Scientist: The target is the plasmid stabilization system protein from Actinomycetes: MSCEIELRPAALRALKRVDRQDQPRIQGAIALLAADPRPPGAKALQGCDALRIRVGDYRTIYTVQDNRLLVIVVTLGHRREVDR

The starting antibody Fv, numbered sequentially along each chain, is: VH: EVQLVESGGGLVQPKGSLKLSCAASGFTFSKQFMNWVRQAPGKGLEWVARIESKTNNYVTYYADSVKDRFTISRDDSQSMLYLQMNNLKTEDTAMYYCVRSPRAYWGQGTSVTVSS VL: DIQMTQSPASLSASVGETVTITCRASGNIWLSLAWFQQKQGKSPQLLVYNANNLADGVPSRFSGSGSGTQYSLKINSLQPEDFGSYYCQHNVVLPRTFGGGTKLEIK

Backbone model:
Amino acid sequence: MSCEIELRPAALRALKRVDRQDQPRIQGAIALLAADPRPPGAKALQGCDALRIRVGDYRTIYTVQDNRLLVIVVTLGHRREVDR
Amino acid sequence: EVQLVESGGGLVQPKGSLKLSCAASGFTFSKQFMNWVRQAPGKGLEWVARIESKTNNYVTYYADSVKDRFTISRDDSQSMLYLQMNNLKTEDTAMYYCVRSPRAYWGQGTSVTVSS
Amino acid sequence: DIQMTQSPASLSASVGETVTITCRASGNIWLSLAWFQQKQGKSPQLLVYNANNLADGVPSRFSGSGSGTQYSLKINSLQPEDFGSYYCQHNVVLPRTFGGGTKLEIK
């Protein structure tokens, strides 16, 4: 059973900034969350119900809804921007 | 068995009000997002409003065409979804569907006609 | 805001044919797309979610595909029960929009 994937507007805006060459890898990683919303490397964020997964230089922030059938991608960030 | 049963539709004059209800059964209503979607006669589907689950603080969203006129609400203890429709316009004439998400399931709909 | 453009608006086909219906999004929706079937006089039913996942009970002759802004629903070997209207919808939270629909009629 796969979860449905839904994008928040912030995630959609952040995804527009992903280089075209990286898009298939990011899309593939998001698609894999549908099949396994807690894959190896997923880490809970402190102080909230969100999780993150790293794909290359990007971090994807998402939640798994209580119904266990929906994953909401909340946002995505570039690792180098966070390290500043 | 999943069921969504809409009620409360009818004929109403422009600028009038109407409240739609949807009774849900066969699933854990409190954990699902709920939507209203409408379909004008002979036309396509138009999303109207959404209310999220309790853990998402019941956040609501509206299509621009209905914002400030329609209010979506839910009662998890009774497994009911509502749509309060105020200041109705002829373009609001449609079949109104109660829709669960994820794993979308649609009720049979209730008909609203706004006509003088 | 993401707008969905669905084509064709109507399509005539015979039982046994293969048809393809297309949706274009005004921006990349990252596979967050669903397909619905609405038979005459009935409410819509989910066919496909996440662009290419079949909903439970949907026959394997239905398949979804696409990426970025271009998505398709393919129906192999049409059956009499497949005639009706088809709609796509993006699964970005706001505003959620449907394509204009495709009416699939028997030739």

All structures and binding outcomes here are computed, not measured.

What happens with tyrosine in place of heavy-chain Asn56, which hydrogen-bonds to target Gln65, and asparagine in place of light-chain Tyr49, which lies against target Ser2 and Glu4?

Colleague: Predicted affinity falls, so the starting design remains the template. Tyr56 reaches target Arg8 and Ile72, but hydrogen bonds to Gln65 and the Ser2 backbone disappear. Either mutation could be responsible.

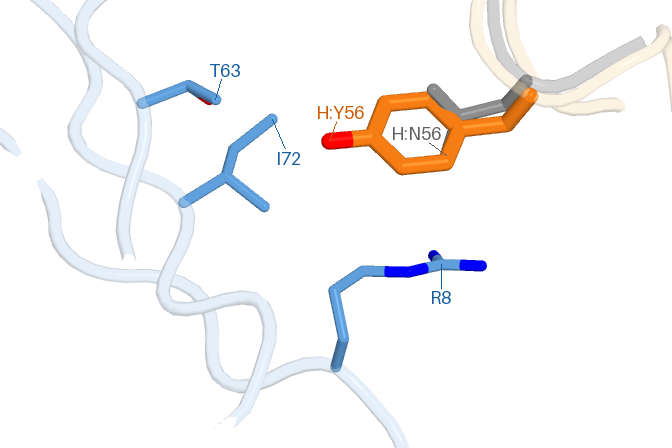
Heavy-chain Asn56 (gray, overlaid on the new pose) becomes tyrosine (orange) near target Arg8, Thr63 and Ile72 (blue). The close-ups each come from a single predicted structure, whose polar contacts are dashed; the description keeps to bonds found in a majority of the models.

Scientist: And arginine in place of heavy-chain Phe33, which touches target Gln65, Leu70 and Ile72?

Colleague: Predicted affinity rises, and this becomes the template. The pose shifts, and Arg33 takes over the salt bridge to target Glu6 from heavy-chain Arg50. A well-placed partner for that acid probably outweighs the nearby positive charge of target Arg68.

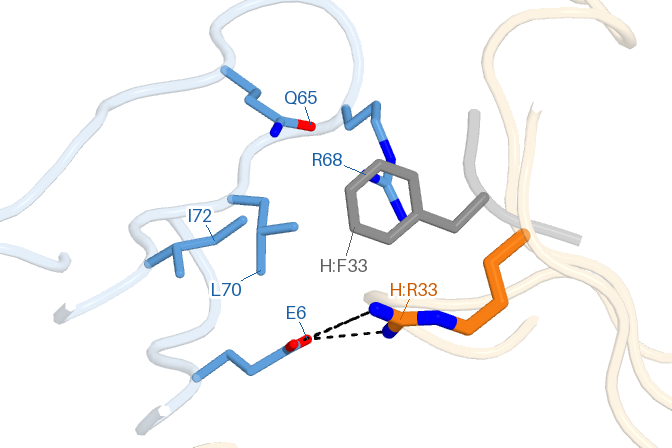
Heavy-chain Phe33 to arginine, with target Glu6, Arg68 and Leu70.

Scientist: Light-chain Trp30 rests against target Leu7, Leu12, Leu15, Lys16 and Gln23. What about phenylalanine there?

Colleague: Predicted affinity is far lower. Phe30 touches only target Leu12, Leu15 and Gln27, suggesting that one ring cannot cover this largely hydrophobic patch.

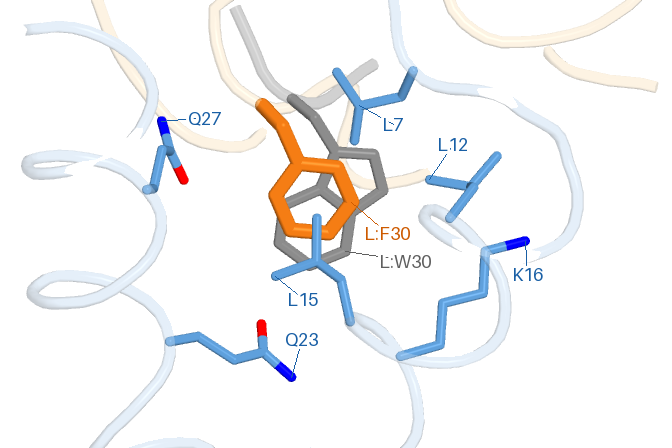
Light-chain Trp30 to phenylalanine, with target Leu7, Leu12 and Leu15.

Scientist: Suppose tyrosine replaces heavy-chain Arg33, Glu6's partner, and glutamine replaces light-chain Asn50, which hydrogen-bonds to the target backbone at Cys3 and Ile5?

Colleague: Predicted affinity falls sharply. In a shifted pose, Tyr33 lies against target Leu70 and Ile72 instead of pairing with Glu6, while Gln50 keeps the Ile5 bond but loses Cys3. Either loss could matter.

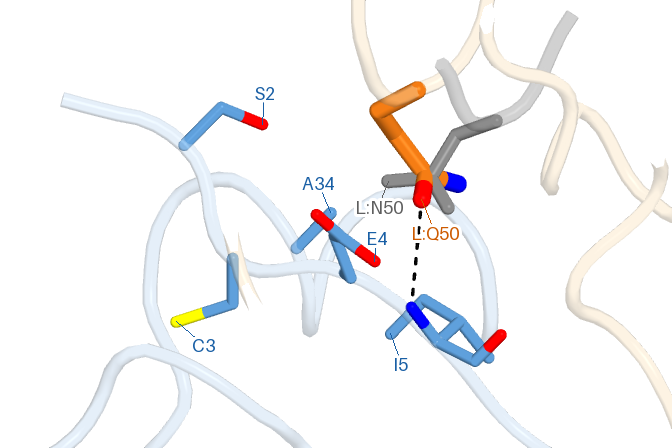
Light-chain Asn50 to glutamine, with target Cys3, Ile5 and Ala34.

Scientist: How about leucine in place of light-chain Trp30, on the target's leucine patch?

Colleague: Again, predicted affinity is much lower. The pose moves, and Leu30 meets target Leu7, Gln27 and Ile30 but misses Leu12 and Leu15. Hydrophobicity without tryptophan's breadth seems insufficient.

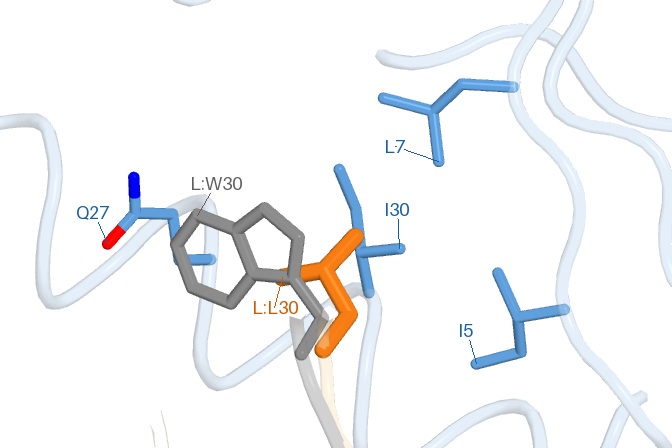
Light-chain Trp30, overlaid on the new pose, to leucine, with target Leu7, Gln27 and Ile30.

Scientist: Heavy-chain Arg103 hydrogen-bonds to the target's Ser2 backbone, bonds to Glu4 through its own backbone, and touches Leu69. What does tyrosine do there?

Colleague: Predicted affinity falls steeply, and no reliable pose emerges. The long, rigid side chain may not fit, though that is only a guess.

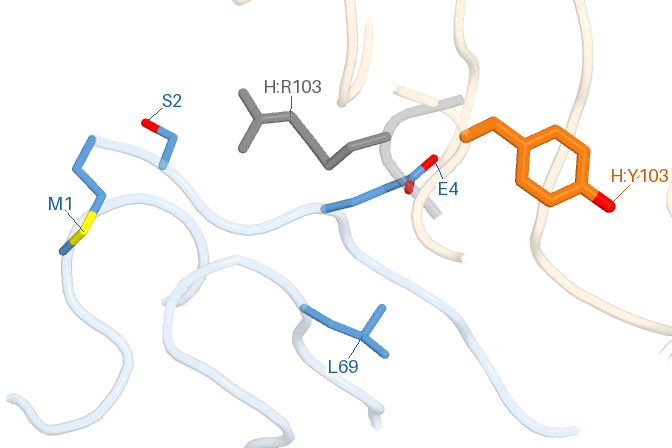
Heavy-chain Arg103 to tyrosine, with target Ser2, Glu4 and Leu69.

Scientist: Consider glycine in place of heavy-chain Gln32 and tyrosine in place of heavy-chain Ser101, both grazing target Arg68. Add arginines in place of light-chain Ser32, grazing target Ile5 and Leu7, and light-chain Tyr49, against Ser2 and Glu4.

Colleague: Predicted affinity is far lower, with no dependable model of the complex. The larger side chains might crowd the interface, but no single culprit stands out.

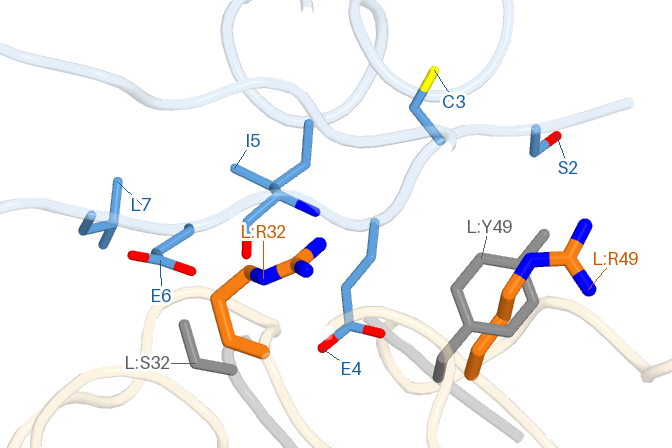
Light-chain Ser32 and Tyr49 to arginines, overlaid on the template's pose, with target Ser2 through Leu7.

Scientist: What about tyrosine in place of heavy-chain Arg33, Glu6's partner, now with serine in place of heavy-chain Ala104, which has no steady contact?

Colleague: Predicted affinity is essentially unchanged, and the template stays. This time Tyr33 hydrogen-bonds to target Glu6, while Ser104 makes no lasting contact. A neutral donor can apparently serve, which casts suspicion on light-chain Gln50 in the earlier pair.

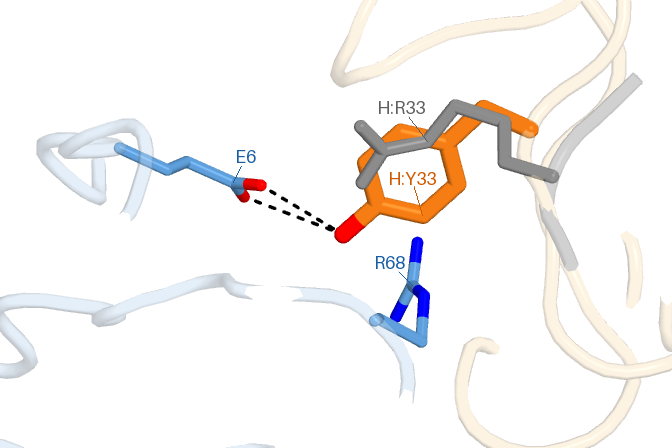
Heavy-chain Arg33 to tyrosine, with target Glu6 and Arg68.

Scientist: And asparagines in place of heavy-chain Arg103 and light-chain Tyr49, which both contact target Ser2 and Glu4?

Colleague: There is a large fall in predicted affinity. Asn103 only brushes target Ser2 and Leu69. Asn49 hydrogen-bonds to Ser2, but neither holds Glu4, so both may be too small.

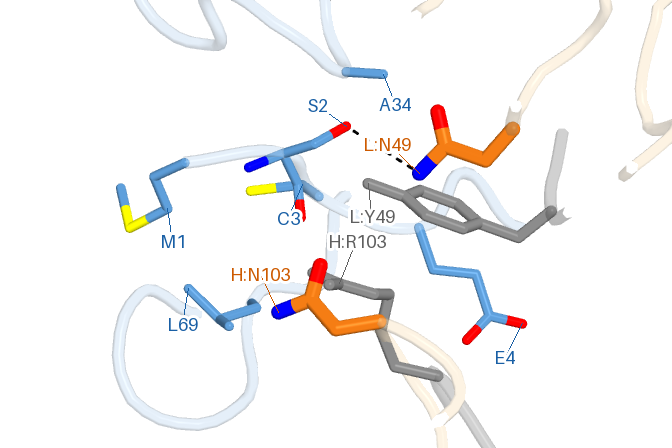
Heavy-chain Arg103 and light-chain Tyr49 to asparagines, with target Ser2, Glu4 and Leu69.

Scientist: Take threonine in place of heavy-chain Gln32, grazing target Asn67 and Arg68, and leucine in place of heavy-chain Pro102, against target Glu4 and Leu70. Add lysine in place of light-chain Leu31, against target Gln27, and leucine in place of light-chain Val93, grazing target Leu12.

Colleague: Predicted affinity falls a long way, and the pose is uncertain. Losing proline could loosen its loop, but the mutations cannot be separated.

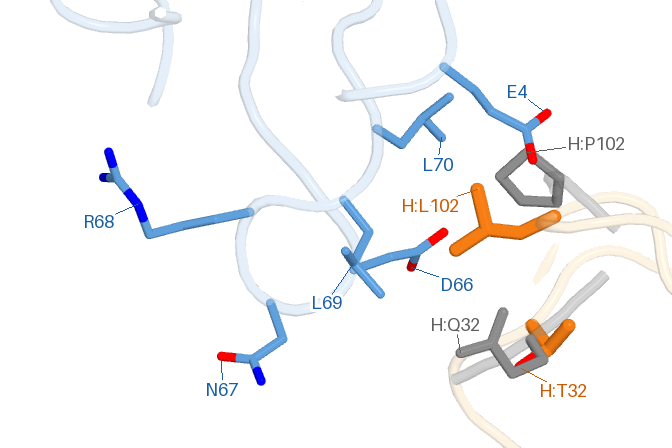
Heavy-chain Pro102 to leucine and Gln32 to threonine, with target Glu4, Asn67 and Leu70.

Scientist: What about serine in place of heavy-chain Arg103, beside target Ser2, Glu4 and Leu69, with asparagine in place of light-chain Ser32, just reaching target Ile5 and Leu7?

Colleague: Predicted affinity is much lower, without a trustworthy pose. Serine may leave a gap beside Leu69, though Asn32 could also contribute.

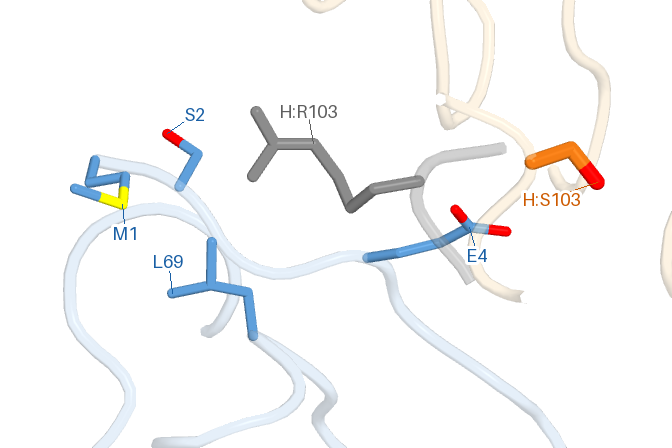
Heavy-chain Arg103 to serine, overlaid on the template's pose, with target Ser2, Glu4 and Leu69.

Scientist: Suppose lysine replaces heavy-chain Arg33, Glu6's partner, and leucine replaces heavy-chain Arg103, beside target Leu69. Phenylalanine also replaces light-chain Leu31, against target Gln27, and aspartate replaces light-chain Asn53, grazing target Ala34.

Colleague: Predicted affinity falls heavily. With no credible pose, contacts cannot explain why, and lysine's own effect is unknown.

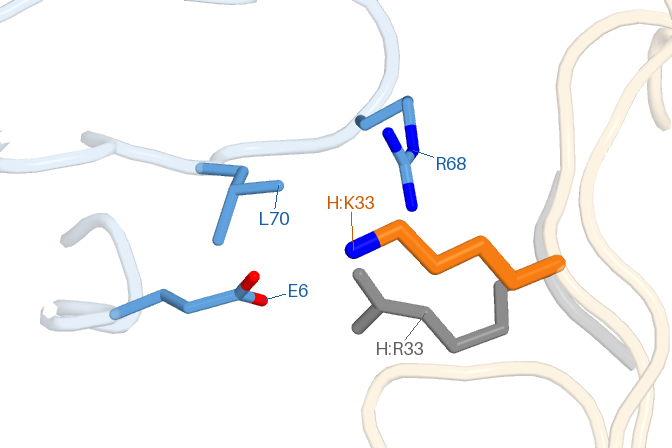
Heavy-chain Arg33 to lysine, overlaid on the template's pose, with target Glu6, Arg68 and Leu70.

Scientist: How about aspartate in place of heavy-chain Gln32, grazing target Asn67 and Arg68, and tryptophan in place of light-chain Arg96, which has no steady contact?

Colleague: Predicted affinity is higher, and both enter the template. Asp32 forms a salt bridge with target Arg68, the likeliest explanation. Trp96 makes no lasting target contact but could help indirectly.

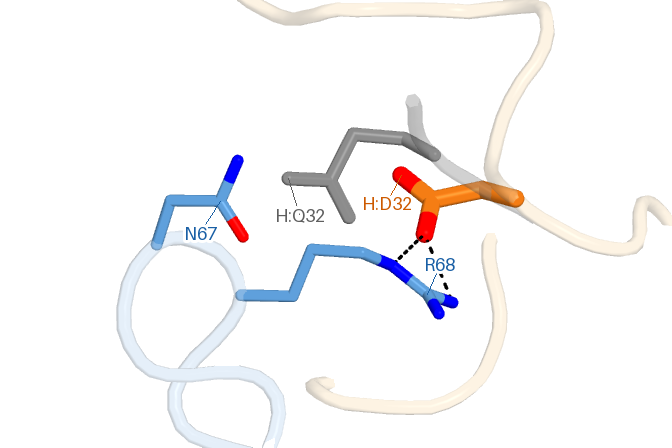
Heavy-chain Gln32 to aspartate, with target Asn67 and Arg68.

Scientist: In the heavy chain, take histidine in place of Arg103, beside target Ser2, Glu4 and Leu69, alanine in place of Ser101, grazing Arg68, and serine in place of Ala104, grazing Glu4. Add phenylalanine in place of light-chain Tyr49, against Ser2 and Glu4.

Colleague: Predicted affinity rises, and the template takes all four. Both hydrogen bonds to the Ser2 backbone go, but Phe49 keeps its packing. His103 retains the Glu4 bond, rests against Glu4 and Leu69, and gains a hydrogen bond to Leu69's backbone. Ala101 and Ser104 have no steady contacts. A compact polar ring may suit this spot, although its contribution is not isolated.

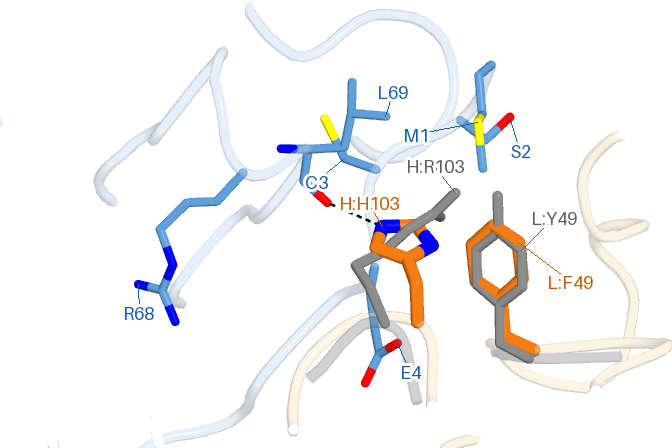
Heavy-chain Arg103 to histidine and light-chain Tyr49 to phenylalanine, with target Ser2, Glu4 and Leu69.

Scientist: Suppose lysine replaces heavy-chain Arg33, Glu6's partner, and methionine replaces heavy-chain Tyr105, which has no steady contact. Glycine also replaces light-chain Phe49, against target Ser2 and Glu4, and isoleucine replaces light-chain Asn50, bonded to target Cys3 and Ile5.

Colleague: Predicted affinity is far lower, and the complex cannot be modelled reliably. Glycine removes a ring and isoleucine's side chain cannot hydrogen-bond, so the hold on the target's first strand plausibly suffers.

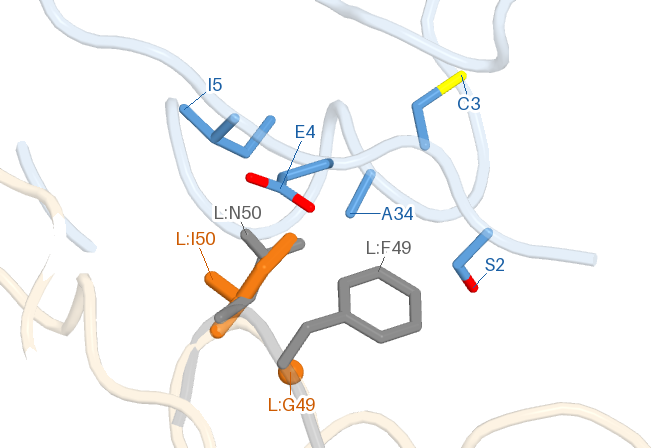
Light-chain Asn50 to isoleucine and Phe49 to glycine, overlaid on the template's pose, with target Ser2 through Ile5.

Scientist: What about glutamine alone in place of light-chain Asn50, with its bonds to the target's Cys3 and Ile5 backbone?

Colleague: Predicted affinity falls sharply, leaving no convincing pose. The amide is the same, so one extra methylene probably puts it out of register with the backbone.

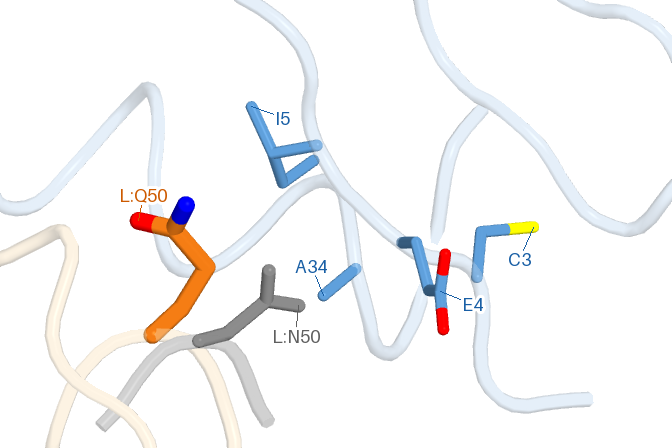
Light-chain Asn50 to glutamine, with target Cys3, Glu4 and Ile5.

Scientist: And leucine in place of heavy-chain Asp32, paired with target Arg68, plus tyrosine in place of heavy-chain Asn56, now without steady contact?

Colleague: Predicted affinity is much lower. Leu32 touches target Asp66 instead, Tyr56 skims target Arg8 and Ile72, and heavy-chain His103 loses its Leu69 backbone bond. The missing salt bridge probably matters, though Tyr56 also appeared in an earlier mutant with lower predicted affinity.

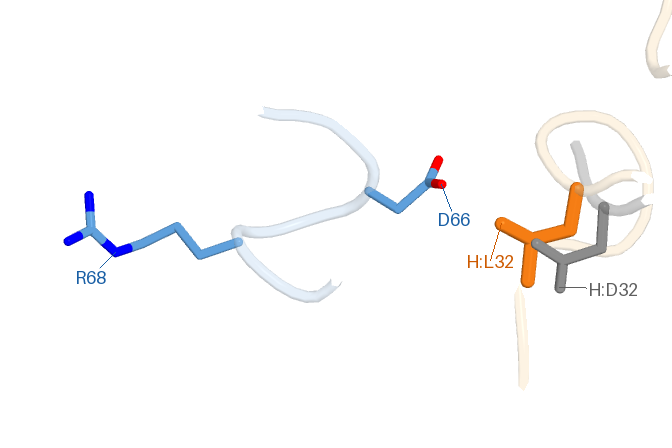
Heavy-chain Asp32 to leucine, with target Asp66 and Arg68.

Scientist: Which design is best overall?

Colleague: The template carrying heavy-chain Asp32, Arg33, Ala101, His103 and Ser104, with light-chain Phe49 and Trp96. Its modelled interface is confident, and its predicted affinity is far higher than the starting design's.

Its sequence is: VH: EVQLVESGGGLVQPKGSLKLSCAASGFTFSKDRMNWVRQAPGKGLEWVARIESKTNNYVTYYADSVKDRFTISRDDSQSMLYLQMNNLKTEDTAMYYCVRAPHSYWGQGTSVTVSS VL: DIQMTQSPASLSASVGETVTITCRASGNIWLSLAWFQQKQGKSPQLLVFNANNLADGVPSRFSGSGSGTQYSLKINSLQPEDFGSYYCQHNVVLPWTFGGGTKLEIK

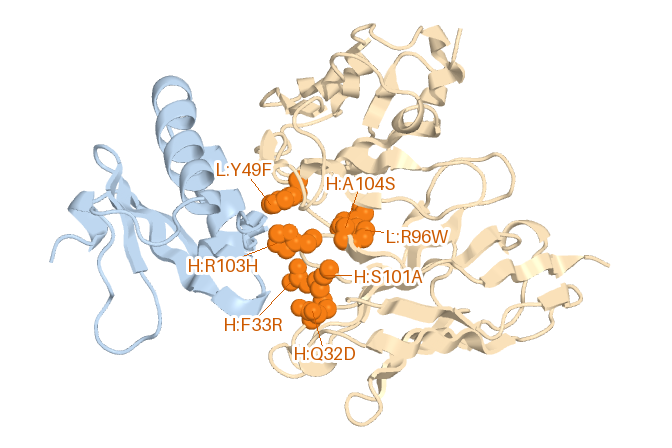
The final complex, with the target pale blue, the binder pale orange and changed side chains as orange spheres.

Scientist: So what does this target want from a binder?

Colleague: The predictions favor tryptophan at light-chain 30, covering the target's leucine patch, and asparagine at light-chain 50, bonding to the Cys3 and Ile5 backbone. Single mutations support both. They also favor arginine at heavy-chain 33 for target Glu6, with tyrosine a possible alternative.

Combined mutants suggest aspartate at heavy-chain 32 for target Arg68, an aromatic ring at light-chain 49 against Ser2 and Glu4, and histidine or arginine at heavy-chain 103 beside Glu4 and Leu69. Heavy-chain Pro102 supplies packing against target Leu70.

The predictions argue against shrinking light-chain Trp30, lengthening light-chain Asn50, or putting tyrosine at heavy-chain 103. Less certainly, they disfavor small side chains at heavy-chain 103 or light-chain 49, and tyrosine at heavy-chain 56.